Substitutions in a nanobody designed against flagellar protein FliT

The site on Spongiibacter flagellar protein FliT posed a problem of mixed chemistry. Its largely helical surface offered only a few nonpolar side chains among many charged and polar ones, so a binder had to cover the former without stranding the latter away from water or a partner. The structures and binding outcomes described here were all computed, not measured.

Target sequence: MSIMNFRYQDVMSPRQRELKSLLDLSEQVLSFAELGDWGSAVKLQRHRRASMEEFFAQGCSAGESEQVASVIKYILDIDQQVSDVLYGYRNKLVQESGLASRNIRQLDNYISNSL

Starting nanobody (VHH): QVQLQESGGGLVQPGGSLRLSCAASGDNIIINSAGWYRQAPGHQRELVAVKLPDDDEIYTESVKGRFTISRDNARKMVYLQMNSLKPEDTAVYYCNAIVRPRGASSGGKDEYWGQGTQVTVSS

The two are predicted to dock like this:
């Protein structure tokens, strides 16, 4: 089943709606990350993690396991995209402060060797 | 059966204020989390504000400092105070909530949407 078919089916069970909620939260986290709003992204990711733990605590029936696995695989791809955005942002910050970081490391080395 | 009903929308001048209310109906239920979303013509529905189970609040950038989400769990109400309204805030506003049975920790919760209330900001 494609993610579009899952997301827009006319009738969902309560269990399918929980799964859709996890997918929607994951896309919201990515949206905040792409805007650079890491404060909101972190808050929402914490909530999504708790919701994911609750979802799997209920178990997964044999009839739903293939659909759950498919949606989770898509969510993991979204998580990789968030990670890529994060590392891109971090690398940009490190490059912009490279001289200051080097000086801080030199001070740290001096302090460590004065013991 | 849980139903969400919004109220408080209307026509307001730029710089004005409105307070949206969302009533959750149902016996023996708890609002786990709640939020407000909006949709303007030709646009996708977007997050406006969310109140998380741990009481953290998330706002879209364009409303930070102007809008405040709150909830009253005893009355099963969710509110959005909208101040300093701008024409670009014009949209249909939807209440969203995750609702669970009283006494349940995780089982039985589900997501609900209201029918929407129109907010129009125009001189």

Residues were numbered sequentially along each chain, not by an antibody scheme. Each variant was built from and compared with the reference, the best design so far, initially the starting nanobody. In that design, the CDR2 loop lay against target Phe32, Lys43, Leu44 and His47, while CDR3 reached target Arg17 and Glu54.

(1) I58V + K109S + D110Y altered both loops. Ile58 had rested against target Phe32, Lys43 and Leu44, while Lys109 and Asp110 had formed salt bridges with target Glu54 and Arg17, respectively. Computed binding went down sharply, and no reliable pose emerged. Losing both charge pairs may have contributed, as may the bulk of tyrosine.

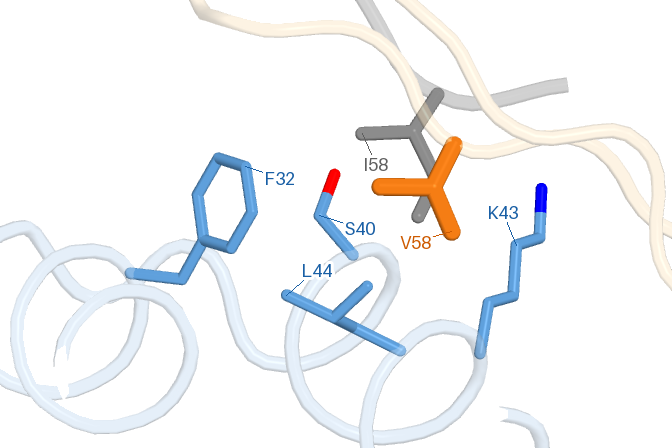
I58V is shown with the old side chain in gray, the new one in orange, and target Phe32, Ser40, Lys43 and Leu44 in blue. Here and below, any dashes link polar atoms that lie close in one sampled model; the description keeps to bonds found in a majority of the models.

(2) P53A + Y59F replaced a proline lying against target His47 and a tyrosine that only grazed target Phe32, Asp37 and Ser40. The variant came out far behind in the prediction and could not be placed with confidence. Proline restricts the backbone, so its removal may have loosened CDR2, although the missing tyrosine hydroxyl could also have mattered.

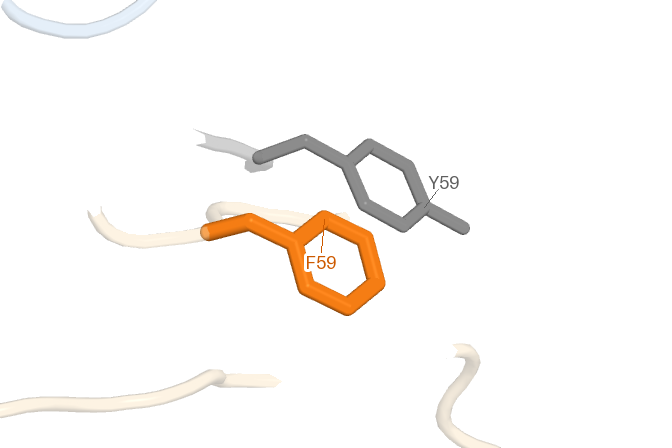
Y59F is shown with no target residue near enough to draw.

(3) L52F + P53N + D56R changed a CDR2 cluster in which Leu52 touched target Lys43 and His47, Pro53 touched that histidine, and Asp56 touched that lysine. By the model, the variant was much less likely to bind. Its position was uncertain, but an arginine beside target Lys43 would plausibly have introduced repulsion.

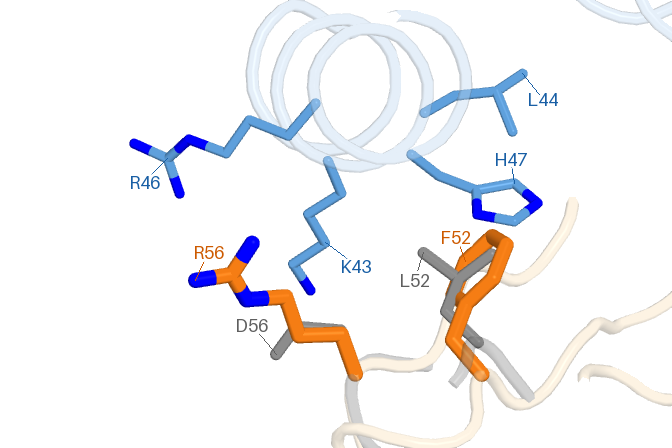
L52F and D56R are overlaid on the reference pose beside target Lys43, Leu44, Arg46 and His47.

(4) N28S + K109S + D110T combined a change at CDR1 Asn28, which had no stable contact, with removal of the charges paired with target Glu54 and Arg17. The set was expected to hurt binding badly and yielded no dependable complex. Because the new side chains were small, lost attraction seemed a likelier cause than crowding.

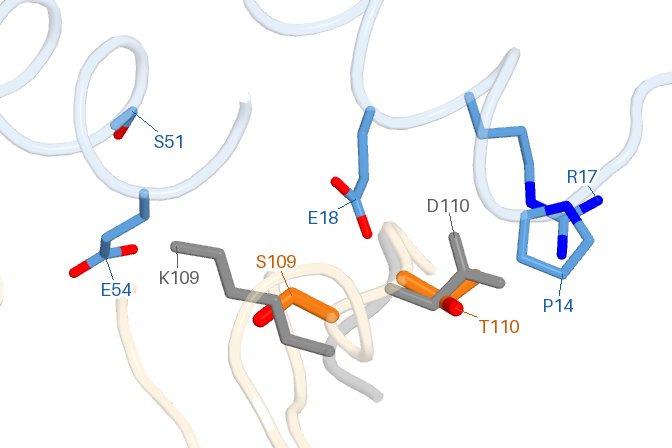
K109S and D110T are overlaid on the reference pose near target Pro14, Arg17, Glu18, Ser51 and Glu54.

(5) L52F + D56H + K109Y put rings where Leu52 had met target Lys43 and His47, Asp56 had met target Lys43, and Lys109 had paired with target Glu54. Computed binding fell steeply. No clear binding mode remained, possibly because the rigid rings did not fit the spaces left by the original side chains.

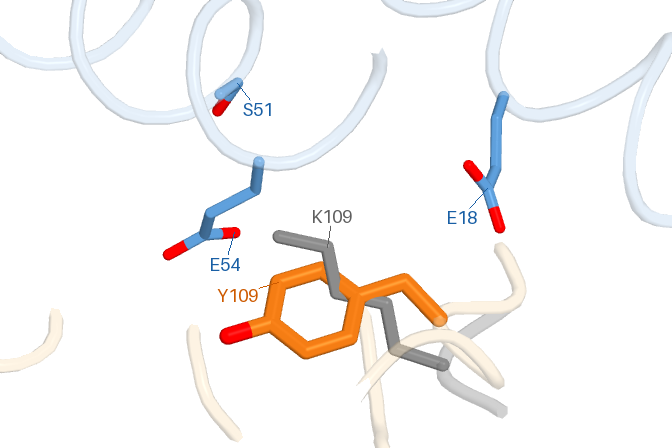
K109Y is superimposed on the reference pose with target Glu18, Ser51 and Glu54.

(6) S33L + L52P + D110Y replaced Ser33, which lacked a regular partner, Leu52 beside target Lys43 and His47, and Asp110 beside target Arg17. The prediction put this variant far behind, with its contacts unresolved. A second proline next to binder Pro53 may have distorted CDR2 while also removing the leucine's packing.

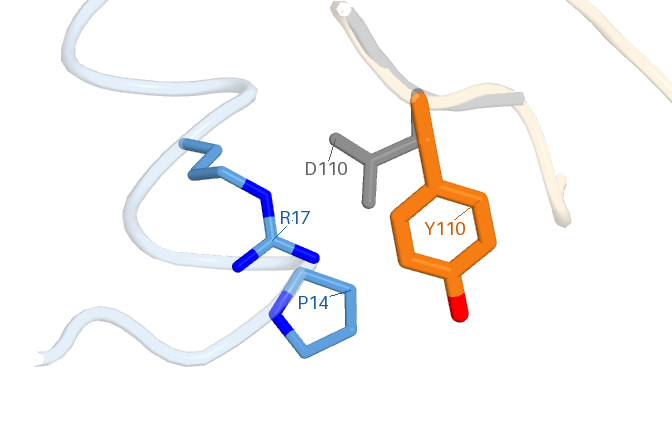
D110Y is placed on the reference pose next to target Pro14 and Arg17.

(7) In L52R + S106D + K109Y, the leucine against target Lys43 and His47 was exchanged along with Ser106 and Lys109, both of which contacted target Glu54. Binding became much less likely by the model, which found no convincing arrangement. Repulsion was a reasonable explanation, since the substitutions placed a positive charge near the target lysine and a negative one near the target glutamate.

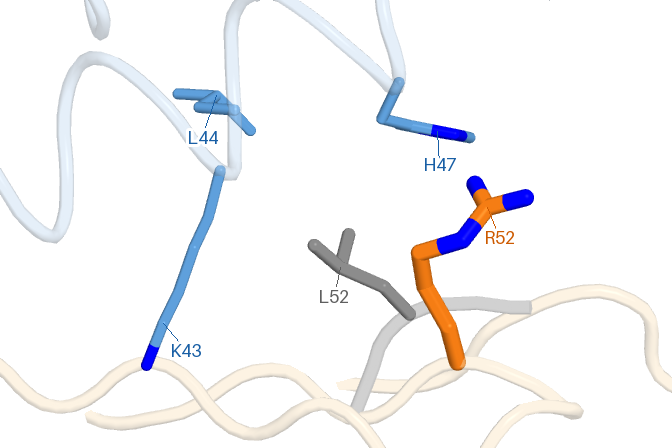
L52R is overlaid on the reference pose among target Lys43, Leu44 and His47.

(8) D56E + I58G + K109A lengthened the acid touching target Lys43, deleted the side chain against target Phe32, Lys43 and Leu44, and removed the bridge to target Glu54. Computed binding dropped greatly, leaving no trustworthy pose. Glycine probably left the nonpolar patch uncovered and made the backbone more flexible, though its effect was not isolated.

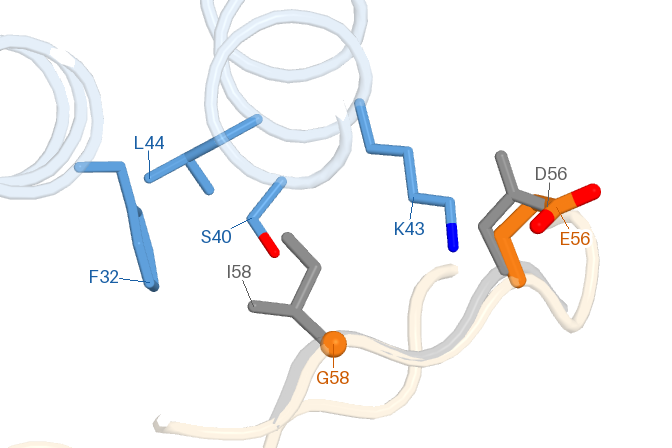
I58G and D56E are superimposed on the reference pose with target Phe32, Ser40, Lys43 and Leu44.

(9) S33A + Y59E + D110N changed Ser33, which had no persistent contact, Tyr59 at the margin of target Phe32, Asp37 and Ser40, and Asp110, the partner of target Arg17. The combination was expected to hurt severely. The complex was poorly defined, and either a new acid near target Asp37 or the loss of the aromatic ring could have contributed.

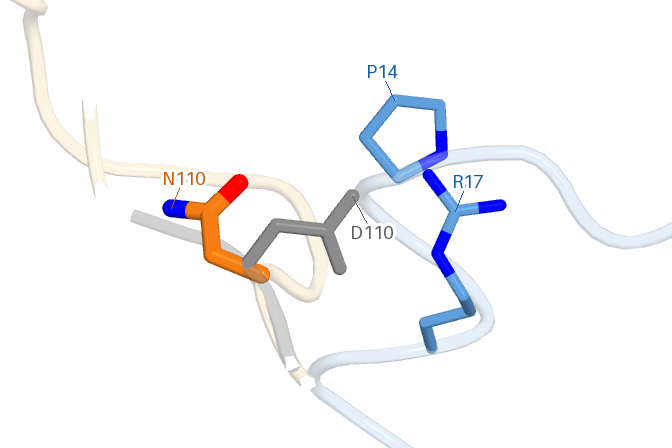
D110N is placed on the reference pose beside target Pro14 and Arg17.

(10) I58V + S106R + D110A trimmed the isoleucine on target Phe32, Lys43 and Leu44, replaced the serine against target Glu54, and removed the acid paired with target Arg17. Computed binding went up, and this variant became the reference. The pose shifted: Val58 kept the isoleucine's partners and added target Ser40, Ala110 still lay against target Arg17, and Arg106 had no stable contact. Binder Ile98 now met target Ser21, Lys109 hydrogen-bonded to target Ser51, and Glu111 gained a backbone hydrogen bond with target Arg17. The gain may have come from this reseating. Neither valine at 58 nor loss of the Asp110 salt bridge, both present in variant 1, was therefore prohibitive in itself.

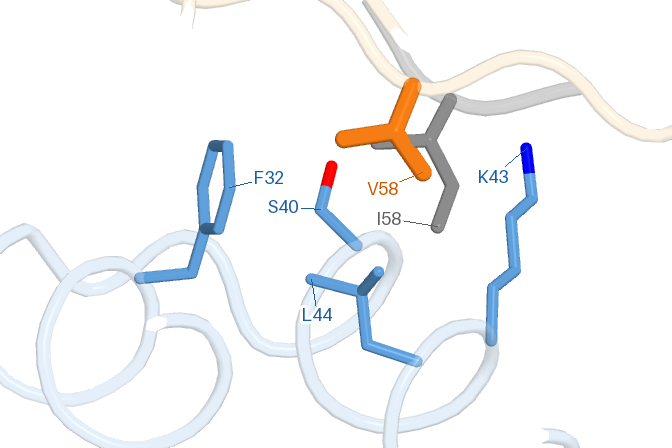
I58V is shown among target Phe32, Ser40, Lys43 and Leu44.

(11) D56Y + Y59G replaced the aspartate against target Lys43 and the tyrosine that skimmed target Phe32, Asp37 and Ser40. The pair came out far behind in the prediction, without a credible pose. Removing an acid near the lysine may have been costly, or the tyrosine ring may have supported the binder's own structure.

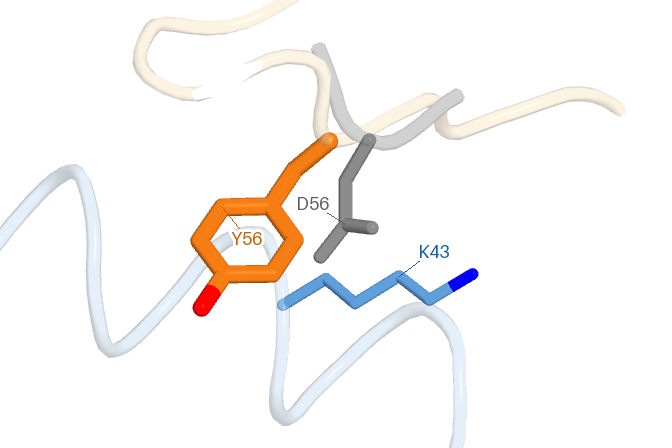
D56Y is shown next to target Lys43.

(12) N32D + K109A + Y112W involved CDR1 Asn32, in faint contact with target His47, Lys109, which bonded to target Ser51 and Glu54, and Tyr112, which rested on target Arg17. By the model, the variant was more likely to bind, and all three substitutions were carried forward. Asp32 remained marginal, Ala109 only brushed the target, and binder Ile98 lost its packing against target Ser21. Trp112 stayed on target Arg17, where a larger aromatic face may have suited the flat, cationic end of arginine, although the contacts did not establish the source of the gain.

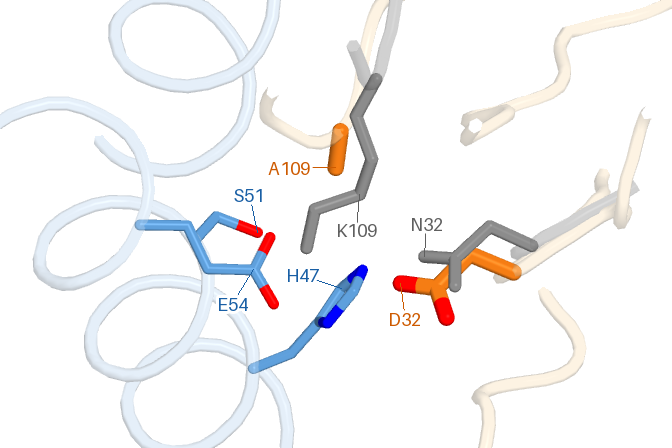
K109A and N32D are shown with target His47, Ser51 and Glu54.

(13) D32H + Y59R + R100K altered Asp32 at the edge of target His47, Tyr59 at the edge of target Phe32, Asp37 and Ser40, and CDR3 Arg100, which in this reference formed a salt bridge with target Glu54. Computed binding went far down. His32 and Arg59 stayed peripheral, and Lys100 did not keep the bridge despite its positive charge. Binder Tyr37 gained a hydrogen bond to target Gln28, and Asp56 a salt bridge to target Lys43. However, Glu57 lost its backbone hydrogen bond to target Lys43, Val58 its packing with target Leu44, and Lys64 its bridge to target Asp37. These losses apparently outweighed the gains.

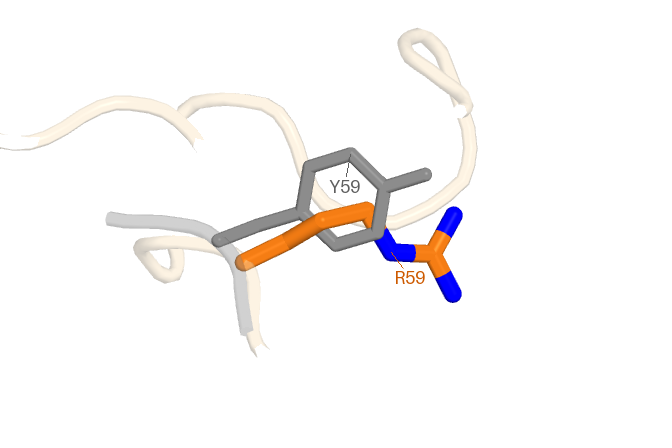
Y59R appears without target residues, as none lay close enough.

(14) I98T + A104D made two CDR3 positions more polar. Ile98 had lightly touched target Ser21, Leu25 and His47, and Ala104 had no consistent partner. The pair was expected to help and was retained in the reference. Thr98 merely grazed target Ser21 and Asp104 made no lasting contact, so the interface did not explain the improvement.

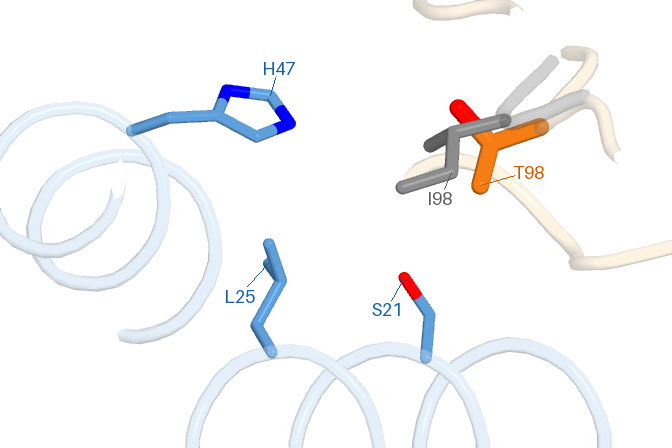
I98T is shown near target Ser21, Leu25 and His47.

(15) D55G + V99I + A110S changed two residues without stable target contacts, together with the alanine against target Arg17. Computed binding was essentially unchanged, and the reference was kept. Gly55 and Ile99 remained uninvolved, while Ser110 preserved the packing, suggesting that either small side chain fitted there.

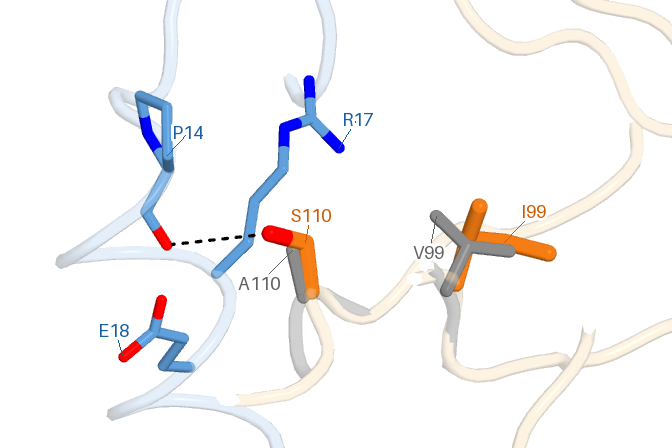
A110S and V99I are shown with target Pro14, Arg17 and Glu18.

(16) P101Y + A110S replaced a CDR3 proline with no regular partner and, again, the alanine on target Arg17. The variant came out about level in the prediction and was not adopted. Tyr101 found no steady partner, while Ser110 kept the packing and hydrogen-bonded to the backbone of target Pro14. Binder Arg45 and Glu111 gained packing with target Phe6 and Lys20, respectively, and Arg106 a backbone hydrogen bond with target Gln58. Additional contacts thus did not guarantee better predicted binding.

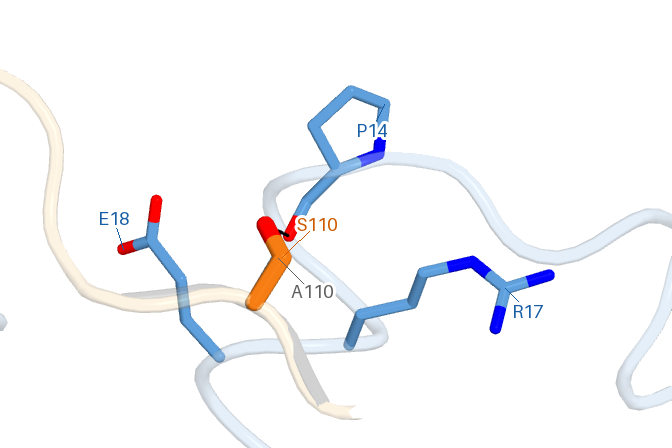
A110S is shown beside target Pro14, Arg17 and Glu18.

(17) D56G + Y59E + R106E removed the side chain against target Lys43 and introduced acids where Tyr59 had brushed target Phe32, Asp37 and Ser40, and Arg106 had brushed target Gln58. The model rated binding much less likely and gave no secure placement. Positions 56 and 59 had also changed together in variant 11, which pointed tentatively to disruption of CDR2.

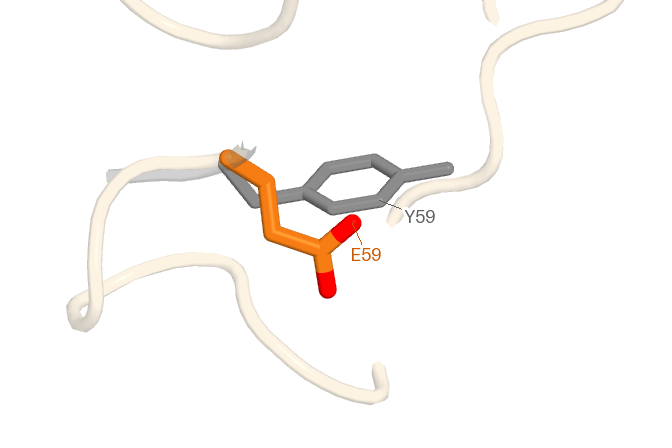
Y59E is overlaid on the reference pose, with no target residue within drawing range.

(18) L52I + P53D + E57D changed Leu52 against target Lys43 and His47, Pro53 against that histidine, and Glu57, which had a backbone hydrogen bond with that lysine. Computed binding fell heavily, and the new contacts could not be assigned. Two substitutions were conservative, but altered branching at 52 or loss of the proline's rigidity could have reshaped the loop.

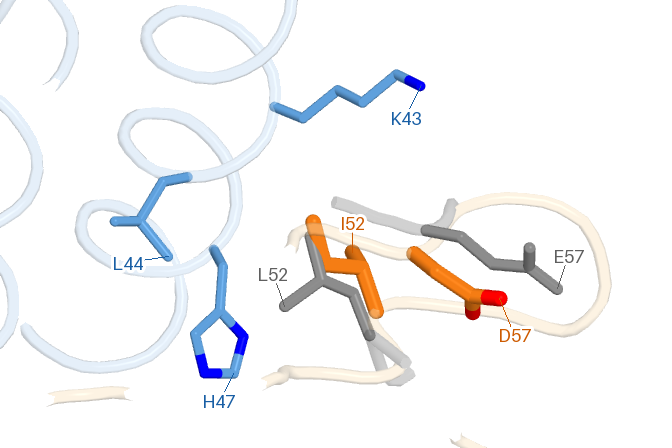
L52I and E57D are shown with target Lys43, Leu44 and His47.

(19) L52K + Y59T + R106K replaced the leucine on target Lys43 and His47, the tyrosine bordering target Phe32, Asp37 and Ser40, and the arginine bordering target Gln58. The variant trailed far behind in the prediction and lacked a well-defined pose. As in variant 7, a positive charge probably suited the surface beside target Lys43 poorly, although uncharged replacements at 52 had also accompanied large losses.

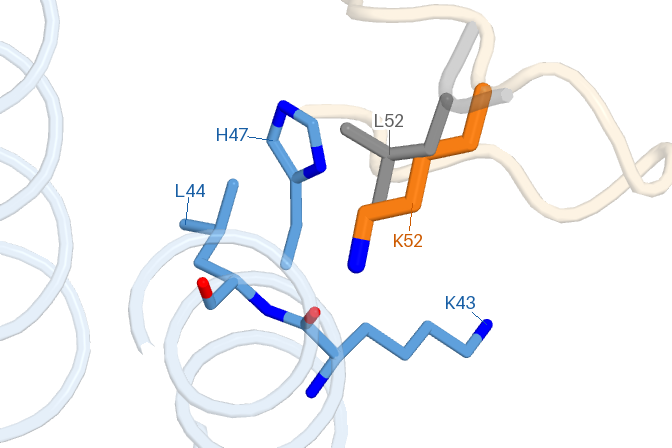
L52K is superimposed on the reference pose beside target Lys43, Leu44 and His47.

The best design overall was variant 14, which carried N32D + I58V + I98T + A104D + S106R + K109A + D110A + Y112W. It came out far ahead of the starting nanobody in the prediction, and its interface was modelled with confidence.

Final sequence: QVQLQESGGGLVQPGGSLRLSCAASGDNIIIDSAGWYRQAPGHQRELVAVKLPDDDEVYTESVKGRFTISRDNARKMVYLQMNSLKPEDTAVYYCNATVRPRGDSRGGAAEWWGQGTQVTVSS

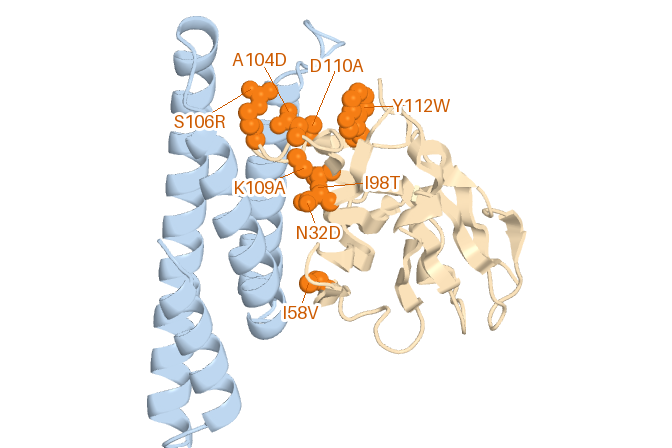
The whole final complex is shown with the target in pale blue, the binder in pale orange, and side chains that differ from the start as orange spheres.

The predictions favored a nearly unchanged CDR2: nonpolar Leu52 and rigid Pro53 against target His47, Asp56 and a Glu57 backbone hydrogen bond at target Lys43, and a branched nonpolar residue such as Val58 over target Phe32 and Leu44. The binder framework added Leu47 against target Gln28 and Phe32, and Lys64 paired with target Asp37. In CDR3, the predictions favored arginine at 100 for target Glu54, and a small alanine or serine at 110 with an aromatic residue at 112 against target Arg17. Between these, binder Glu111 held the same arginine through backbone hydrogen bonding and formed a salt bridge with target Lys20. The original salt bridges from binder positions 109 and 110 were dispensable.

The predictions disfavored every variant that replaced binder Leu52, Pro53, Asp56 or Tyr59, even though the tyrosine made little target contact. Added positive charge beside target Lys43, glycine at 58 and tyrosine at 109 or 110 likewise appeared only in variants with much lower computed binding. Since no substitution was tested alone, these were features to avoid on the evidence of combinations, with their individual costs unknown.